# Reading a minibinder's interface with a bacterial UvrD-helicase domain

The target is a bacterial UvrD-helicase domain-containing protein.

Target sequence: MDIVSAPGSGKTTVAAERFGFHRYQRGDDRGVLGLTFNRAAARELAQRVTSRWGESCLVYPHRIATFDHVYVDLIHRLIREKIISWPGSHERLDVRDDYRGLDGFTYLVPDRNWRRYASLNSKRQVVSLSRMVTKPARGVGAKAKHQSILGQGIVDHEDVRHVLRAVLEDVDLRALISDSLRVRVG

Starting minibinder: MKEEAKKLIEMIKRAEDKEEREKLIEELIKLVANSGKKGSIEEIIELFSLFSDTVGEIYILRLMLPLIFKFKDKKDEDEEYFFIIDFRIN

The predicted pose of the binder on its target:
Amino acid sequence: MDIVSAPGSGKTTVAAERFGFHRYQRGDDRGVLGLTFNRAAARELAQRVTSRWGESCLVYPHRIATFDHVYVDLIHRLIREKIISWPGSHERLDVRDDYRGLDGFTYLVPDRNWRRYASLNSKRQVVSLSRMVTKPARGVGAKAKHQSILGQGIVDHEDVRHVLRAVLEDVDLRALISDSLRVRVG
Amino acid sequence: MKEEAKKLIEMIKRAEDKEEREKLIEELIKLVANSGKKGSIEEIIELFSLFSDTVGEIYILRLMLPLIFKFKDKKDEDEEYFFIIDFRIN
């Protein structure tokens, strides 16, 4: 594994060179995955890899993606394999960059009383995406709208990260996920 | 931290029992996660490079979560990191 970091020009070119090096130096039993934090960087790297090595460099199983994209794929795999479940029996989540612009929904800003935190019940169903951290002076905060969005199968990338954190920190779920991934059907 | 991680990686390579290997990988993940809370992102990246050839894809994804949370908290949005990972397809 190679990690290319630091600001400045030339990083994408170096990363593209390293991607192609691994892509063509290894046998047919290996794939190469290029990961980045944002979509613009992923598009730039994919463009540079294609320019340097040709389009065949990115043919399955070799890919470039964001971490969030890979985590969405993982969440959907966990739901499909019934390792976790979503309220309302959703099998494919409506994953958004944020909650702004939802009809009838005021944007949930993490207020001073609530933080994002995924909770699963004993049946491994996601039951909450928030946690009280300071008792509100006059009752509960904006949790009800967040809970409504959860029940509709709508989630943003930040909440996906919190669900995966909760899942991957649970010893029993890790065992199930490890067994699932050994089958490696893509 | 780096020397402790190297020792764990060698023990993981030698482990033949599935449960022993899993326990050692869990200890390595905790070491990396604790480093992420105290050290720079570059230190986490260096530790990750030492063990990426030893562990499977699921543990790579687990180890990257602390980095994702740390990176999303940074204010310098122009800083780019590219991770090039080769993995066995099976």

All structures and binding effects described here come from computation, and none has been measured in a laboratory.

## P66E/I89L

What happens when binder helix 4 trades a proline for glutamate and a loop isoleucine becomes leucine? Pro66 has no lasting target contact, while Ile89 makes a backbone hydrogen bond with the target's Asp29 and touches Arg30, Gly31 and Pro61.

The variant is predicted to bind more tightly and becomes the reference. Glu66 forms a salt bridge with the target's Arg165, and Leu89 rests against Asp29 and Arg30. The charge pair may help, as may removing a proline from a helix.

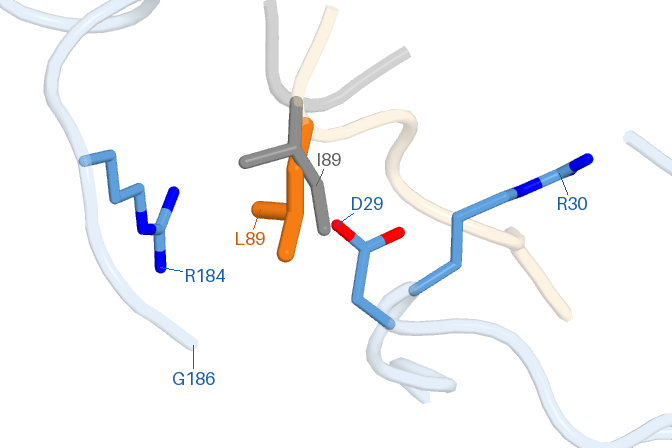
I89L near target Asp29, Arg30 and Arg184, with the old side chain (overlaid on the new pose) gray, the new one orange and target residues blue. Only one of the repeated predictions is pictured each time, with dashes for its possible hydrogen bonds; the discussion ignores those that don't recur across predictions.

## F87I

Does position 87 of the binder's strand need an aromatic ring? Phe87 lies against the target's Leu33 and makes backbone hydrogen bonds to Arg30 and Gly31.

The replacement is predicted to be neutral, so the reference stands. Ile87 keeps the Gly31 bond and the Leu33 contact, suggesting that another strand-friendly hydrophobic residue can do this job.

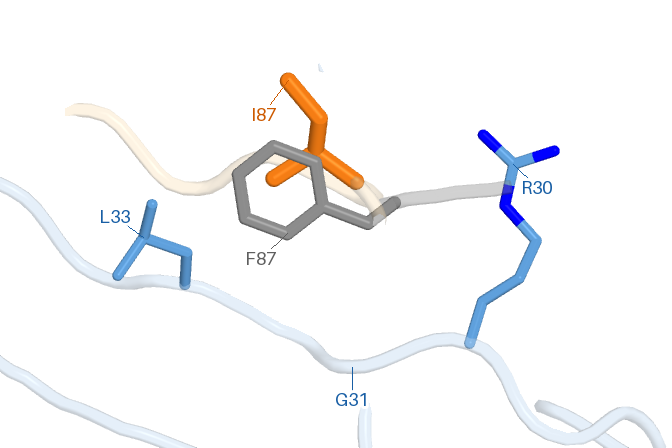
F87I beside target Arg30, Gly31 and Leu33.

## I60E/I68P

How does helix 4 respond to a glutamate and a proline? The binder's Ile60 has no regular partner, while Ile68 contacts the target's Phe67 and Arg161.

This variant ranks far lower and is dropped. Its placement is too uncertain to read contacts from. Proline could disrupt the helix, but Glu60 may also contribute.

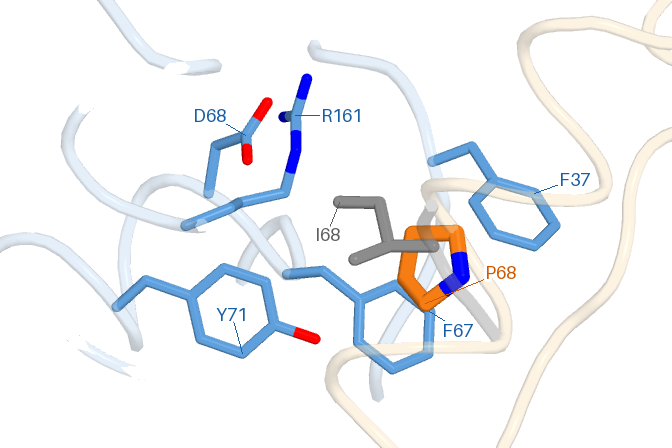
I68P with target Phe37, Phe67, Tyr71 and Arg161.

## I58W/E66D

What about enlarging one helix 4 side chain and shortening another? The binder's Ile58 sits against the target's Leu168, Arg174 and Ile177, and Glu66 pairs with Arg165.

Predicted binding is much weaker, and the reference stays. Trp58 reaches further, to the target's Ser178 and Leu181, but Asp66 loses the salt bridge. Aspartate may be too short, and tryptophan may fit awkwardly despite its extra contacts.

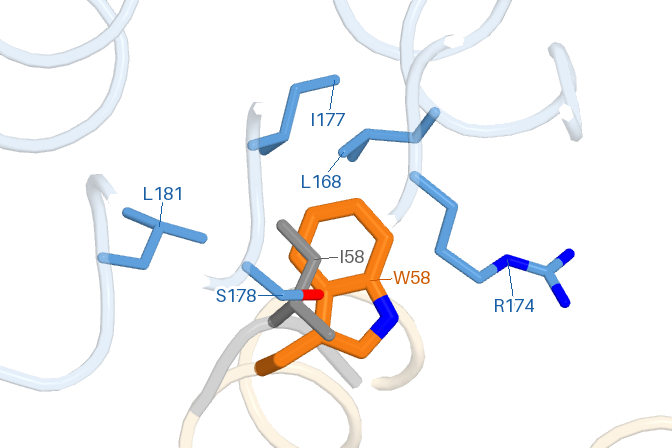
I58W among target Leu168, Arg174, Ile177, Ser178 and Leu181.

## I68Q/F69D

Can polar residues stand in for two hydrophobic neighbors in helix 4? Ile68 touches the target's Phe67 and Arg161, and Phe69 lies along Arg161, His162 and Arg165.

The pair is computed to be unfavorable and is set aside. Gln68 hydrogen bonds to the target's Asp68, and binder Asp69 forms a salt bridge with Arg165. These bonds may not repay the cost of stripping water from the new polar groups.

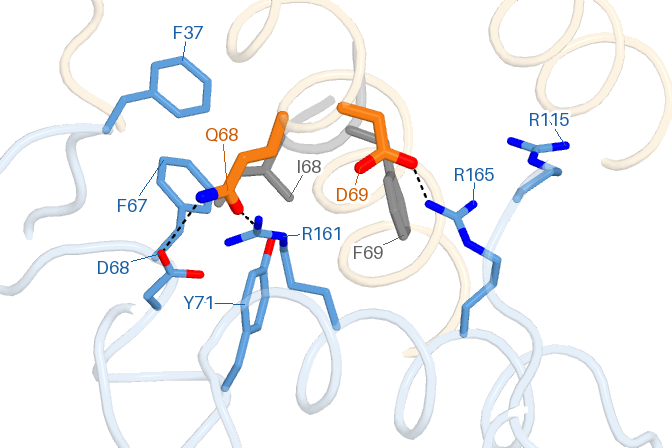
I68Q/F69D near target Asp68, Tyr71, Arg161 and Arg165.

## Y81D/F82K

Could charges replace the two aromatic residues just before the binder's strand? Tyr81 touches the target's Ser5 and Phe37, while Phe82 nestles among Lys11, Thr12, Ala15, Thr36, Ala41 and Leu45.

The variant is predicted to bind more weakly and is not kept. Asp81 retains the target's Phe37, and Lys82 adds backbone hydrogen bonds but leaves Lys11, Thr12 and Ala15. A ring probably fills this partly nonpolar pocket better.

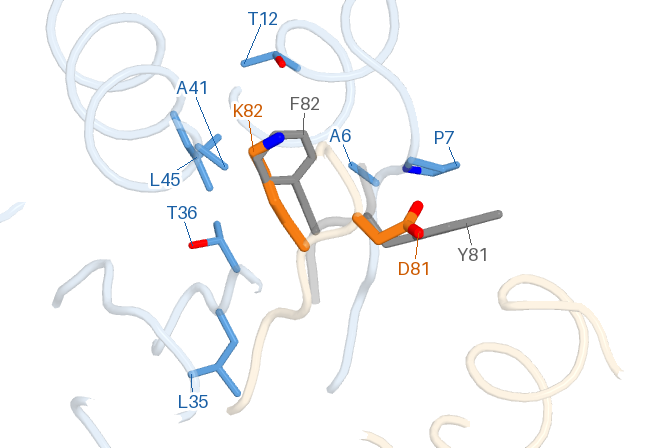
Y81D/F82K near target Ala6, Thr36, Ala41 and Leu45.

## D53R/F69E

What follows from reversing a charge in helix 3 and adding one in helix 4? The binder's Asp53 has no consistent contact here, and Phe69 covers the target's Arg161, His162 and Arg165.

Together the replacements are predicted to be neutral, leaving the reference unchanged. Arg53 only grazes the target's Met1, and Glu69 only grazes Arg165. The ring at 69 may be dispensable, unless Arg53 offsets its loss.

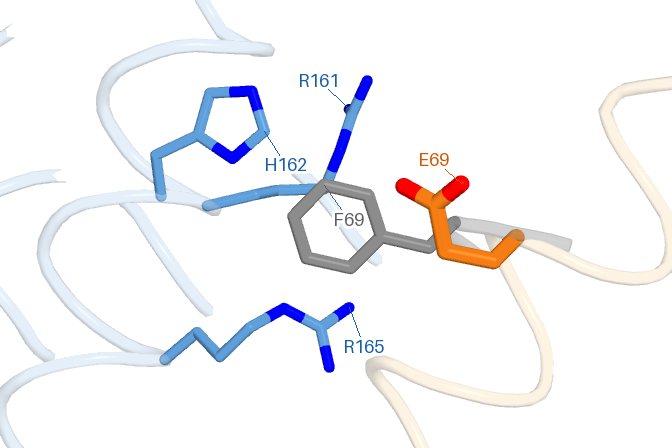
F69E beside target Arg161, His162 and Arg165.

## I60Y

Does a larger side chain matter at binder position 60? Ile60, in helix 4, makes no sustained contact with the target.

The variant ranks about level with the reference, which stays. Tyr60 reaches the target's Met1, but touching a chain end, often a mobile region, may be worth little.

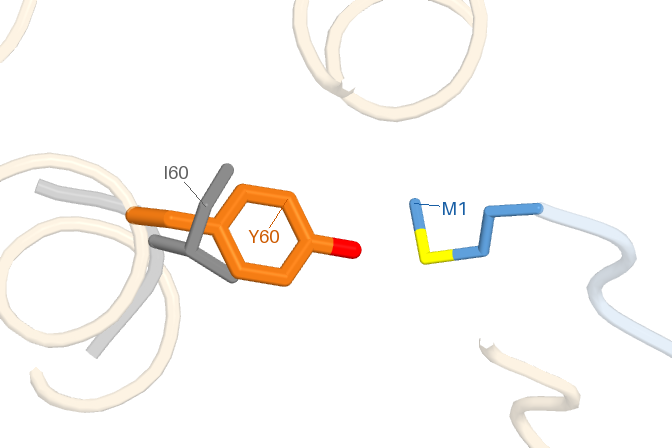
I60Y next to target Met1.

## L65F/E80Q

What if a helix 4 leucine becomes aromatic and a loop glutamate loses its charge? The binder's Leu65 fits among the target's Tyr71, Arg161, Leu164 and Arg165. Glu80 makes a backbone hydrogen bond to Lys11 and sits near the like-charged Glu44.

The combination is predicted to be strongly deleterious and is discarded. Gln80 keeps its bond, whereas Phe65 gains the target's Leu168 but loses both arginines and a backbone hydrogen bond to Tyr71. Poor fit of the ring is the likelier cause, though it is not tested alone.

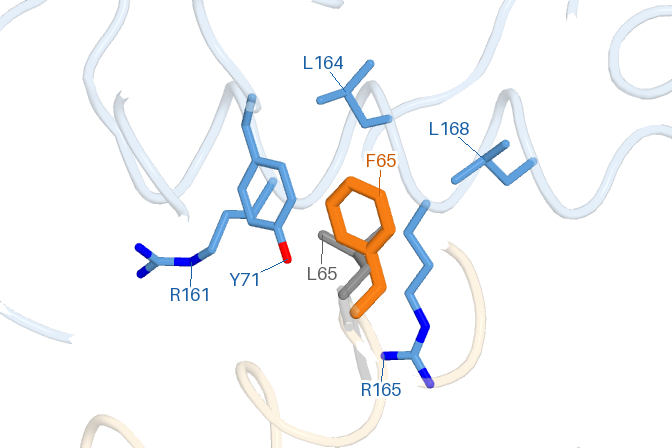
L65F among target Tyr71, Arg161, Leu164, Arg165 and Leu168.

## I45E/I68T

How do polar replacements for two binder isoleucines fare? Ile45, in helix 3, touches the target's Ile3, and Ile68 meets Phe67 and Arg161.

The variant ranks higher and takes over as the reference. Glu45 has no firm partner in this model. Thr68 hydrogen bonds to the target's Tyr71 and contacts Phe37 and Arg161, while binder Met64 gains Val70 and Tyr71. Threonine may suit this spot by combining a small, branched shape with a hydroxyl, although Glu45 could share the credit.

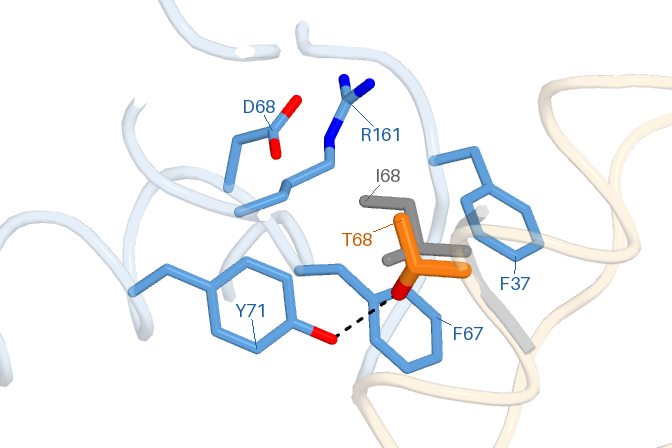
I68T with target Phe37, Phe67, Tyr71 and Arg161.

## D53R/E80G/D86E/R88P

What do replacements across helix 3, a loop and the strand do together? In the current reference, the binder's Asp53 and Asp86 form salt bridges with the target's Arg30 and Arg26, respectively. Glu80 brushes Asn38 and Ala41, and Arg88 brushes Asp29.

The set is computed to be favorable and is carried forward as the reference. Glu86 hydrogen bonds to the target's His22 and pairs with Arg30, while Arg53, Gly80 and Pro88 make only glancing contacts. Glutamate's longer reach is a plausible explanation, but no replacement is isolated.

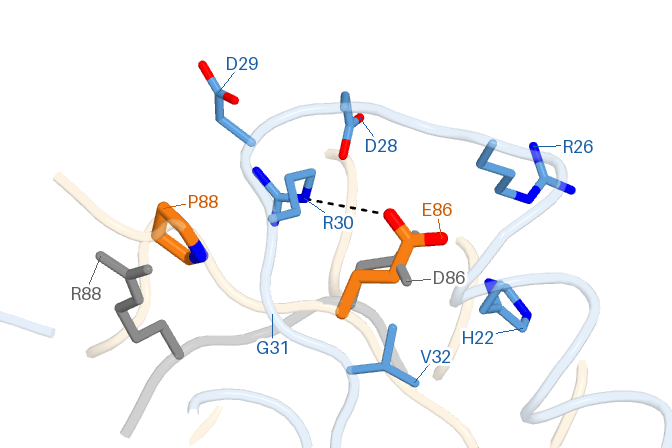
D86E/R88P near target His22, Arg26, Asp29 and Arg30.

## I85V/E86D

Does trimming one carbon from each of two strand residues matter? The binder's Ile85 pairs its backbone with the target's Leu33 and touches Leu33 and Leu35, while Glu86 engages His22 and Arg30.

Binding is predicted to weaken, so neither is adopted. Val85 keeps the backbone bond but loses the packing, and Asp86 only skims the target's His22 and Arg30. Side-chain length seems to count at one or both positions.

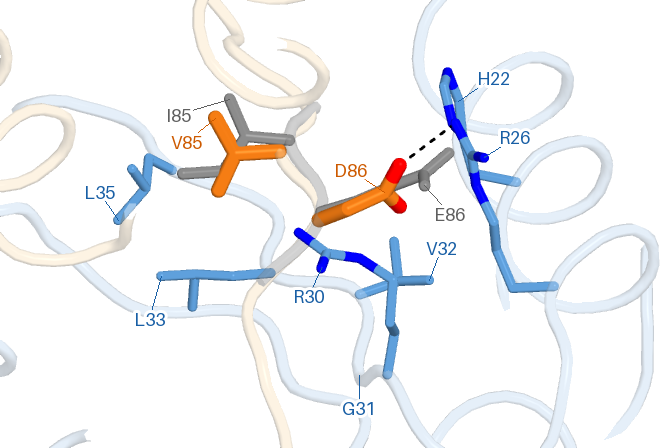
I85V/E86D near target His22, Arg30, Leu33 and Leu35.

## E26Q/E86L

What is the effect of neutralizing two binder glutamates? Glu26, in helix 2, forms a salt bridge with the target's Arg174, and Glu86 bonds with His22 and Arg30.

This variant ranks lower and is left behind. The binder shifts, Gln26 loses contact, and Leu86 lies against the target's Val4, His22, Arg30 and Val32. Leucine cannot reproduce glutamate's polar bonds, which may explain part of the decline.

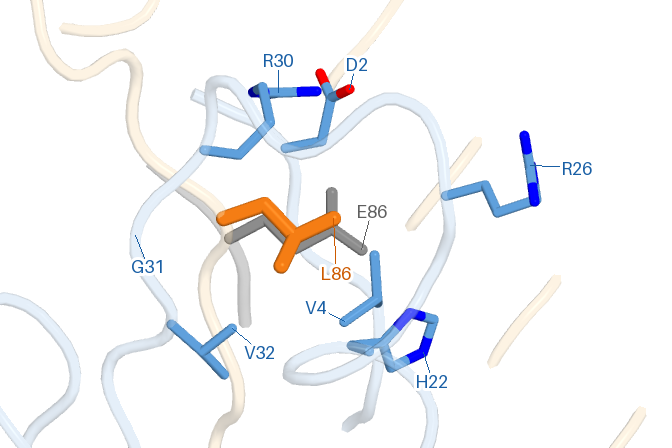
E86L among target Val4, His22, Arg30 and Val32.

## E42W/S52Q

How does helix 3 take two larger side chains? The binder's Glu42 has no stable target partner, and Ser52 makes a backbone hydrogen bond to the target's Arg30.

The pair is predicted to be deleterious, and the reference holds. Trp42 and Gln52 make only faint contact with the target's Met1 and Arg30, respectively. The hydrogen bond disappears, as do contacts with target Leu35, Arg174 and Leu181, so the added bulk may unsettle the fit.

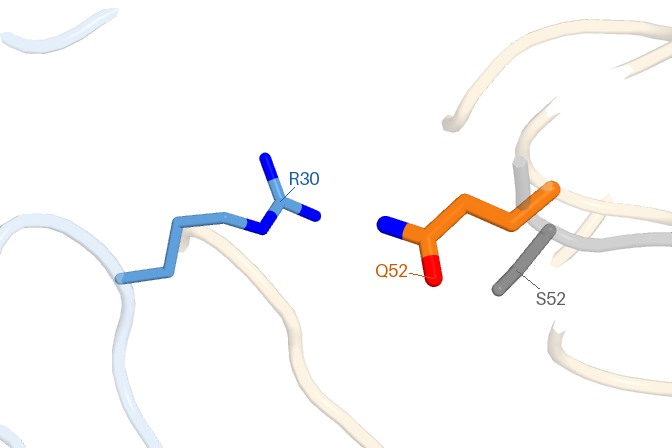
S52Q beside target Arg30, with the old binder overlaid on the new pose.

## S49V

What does a small hydrophobic residue do at position 49 of helix 3? The binder's Ser49 lightly touches the target's Arg18 and His22.

The variant is predicted to bind more tightly and is the new reference. Val49 settles against the target's His22, which also gains a hydrogen bond from binder Arg53. Covering the histidine ring with a nonpolar group apparently outweighs lost salt bridges to target Arg18 and Arg174.

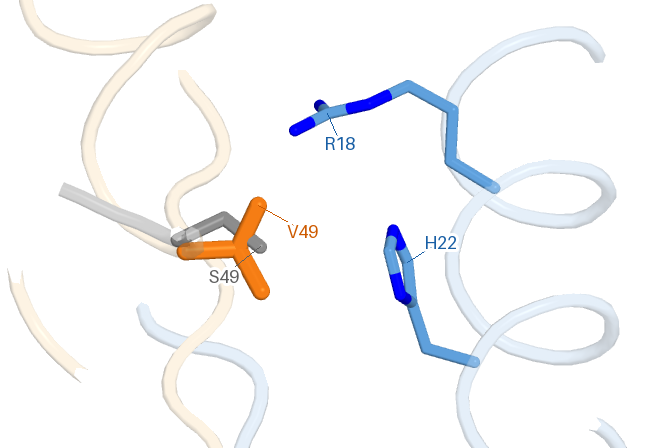
S49V beside target Arg18 and His22.

## Y59L/T68D

Can leucine and aspartate serve at these helix 4 positions? The binder's Tyr59 grazes the target's Arg174, and Thr68 hydrogen bonds to Tyr71 and touches Arg161.

The combination is computed to be unfavorable and is not retained. Leu59 makes no lasting contact. The binder's new Asp68 keeps the Tyr71 bond but sits near the target's own Asp68, so charge repulsion is a likely cost.

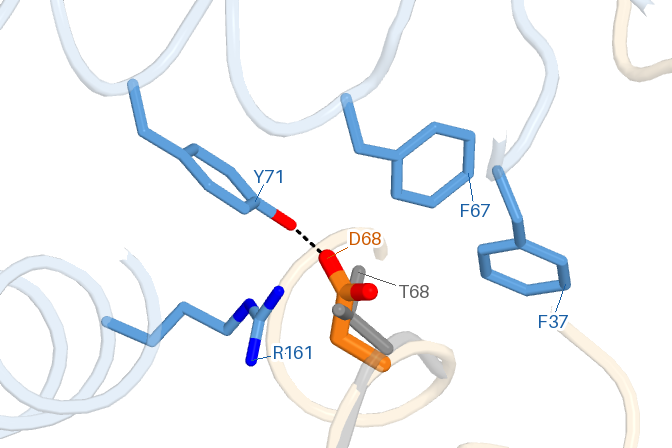
T68D with target Phe37, Phe67, Tyr71 and Arg161.

## R53S/E66D

What happens when two long, charged binder residues shrink? Arg53 hydrogen bonds to the target's His22, near the like-charged Arg26, and Glu66 pairs with Arg165.

The variant ranks below the reference, which remains in place. Ser53 merely brushes the target's Arg30, and Asp66 again misses Arg165. Both appear too short to reach the former partners.

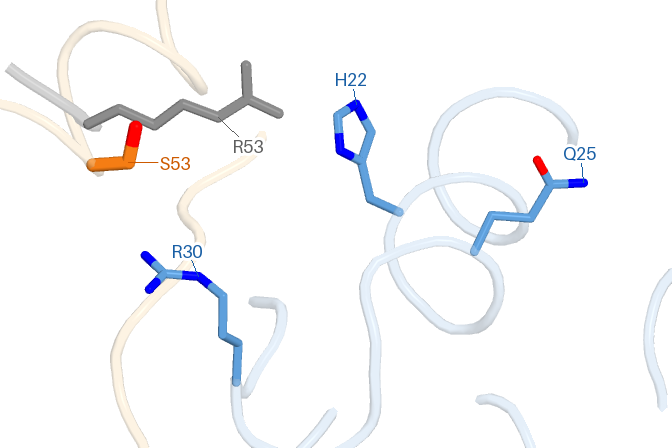
R53S near target His22, Gln25 and Arg30.

## I85R/P88D

How does the binder's strand respond to two new charges? Ile85 meets the target's Leu33 through both backbone and side chain, and Pro88 makes a backbone hydrogen bond to Arg184.

The variant is predicted to bind far more weakly and is rejected. Both new residues make only marginal contacts, and the strand slips so that binder Ile84 pairs with the target's Leu33. Arginine probably suits the hydrophobic site at 85 poorly, though Asp88 may contribute.

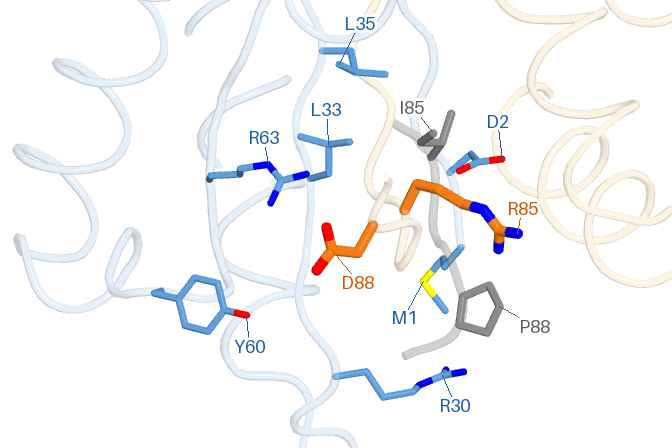
I85R/P88D near target Arg30, Leu33, Leu35 and Tyr60.

## What the predictions favor

The best design carries I45E/S49V/D53R/P66E/I68T/E80G/D86E/R88P/I89L. It ranks far higher than the start, and its interface is modelled with confidence.

Final minibinder: MKEEAKKLIEMIKRAEDKEEREKLIEELIKLVANSGKKGSIEEIEELFVLFSRTVGEIYILRLMLELTFKFKDKKDEDEGYFFIIEFPLN

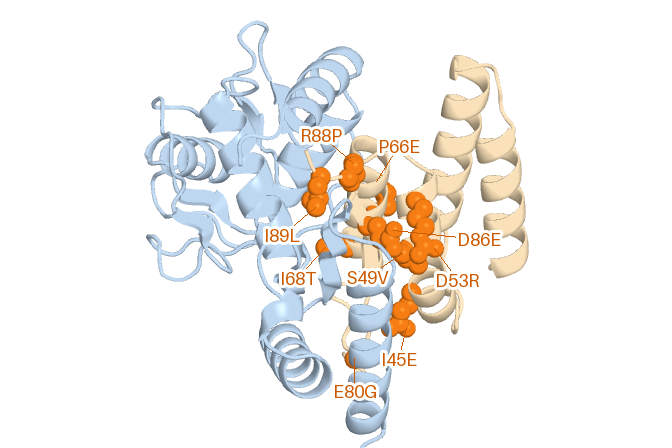
The final complex, with the target pale blue, the binder pale orange and side chains that differ from the start as orange spheres.

The predictions favor a binder strand whose residues 83, 85 and 87 pair backbones with the target's Leu35, Leu33 and Gly31. These positions carry hydrophobic side chains: phenylalanine at 83, isoleucine at 85, and either at 87. Just before the strand, Phe82 fills a pocket by the target's Ala15 and Leu45. The target's His22 is best served by binder Val49, with hydrogen bonds from Arg53 and Glu86, the latter also pairing with Arg30.

Binder helix 4 supplies the other main surface. The favored designs have moderately sized hydrophobic residues at 58 and 65 against the target's Leu168 and Leu164, a small hydrogen-bonding threonine at 68 for Tyr71, and a glutamate at 66 long enough to reach Arg165.

Because most replacements come in groups, the warnings are inferences. The predictions argue against bulky rings at binder positions 58 and 65, proline or aspartate at 68, positive charges at 82 and 85, and shortening the glutamates at 66 and 86.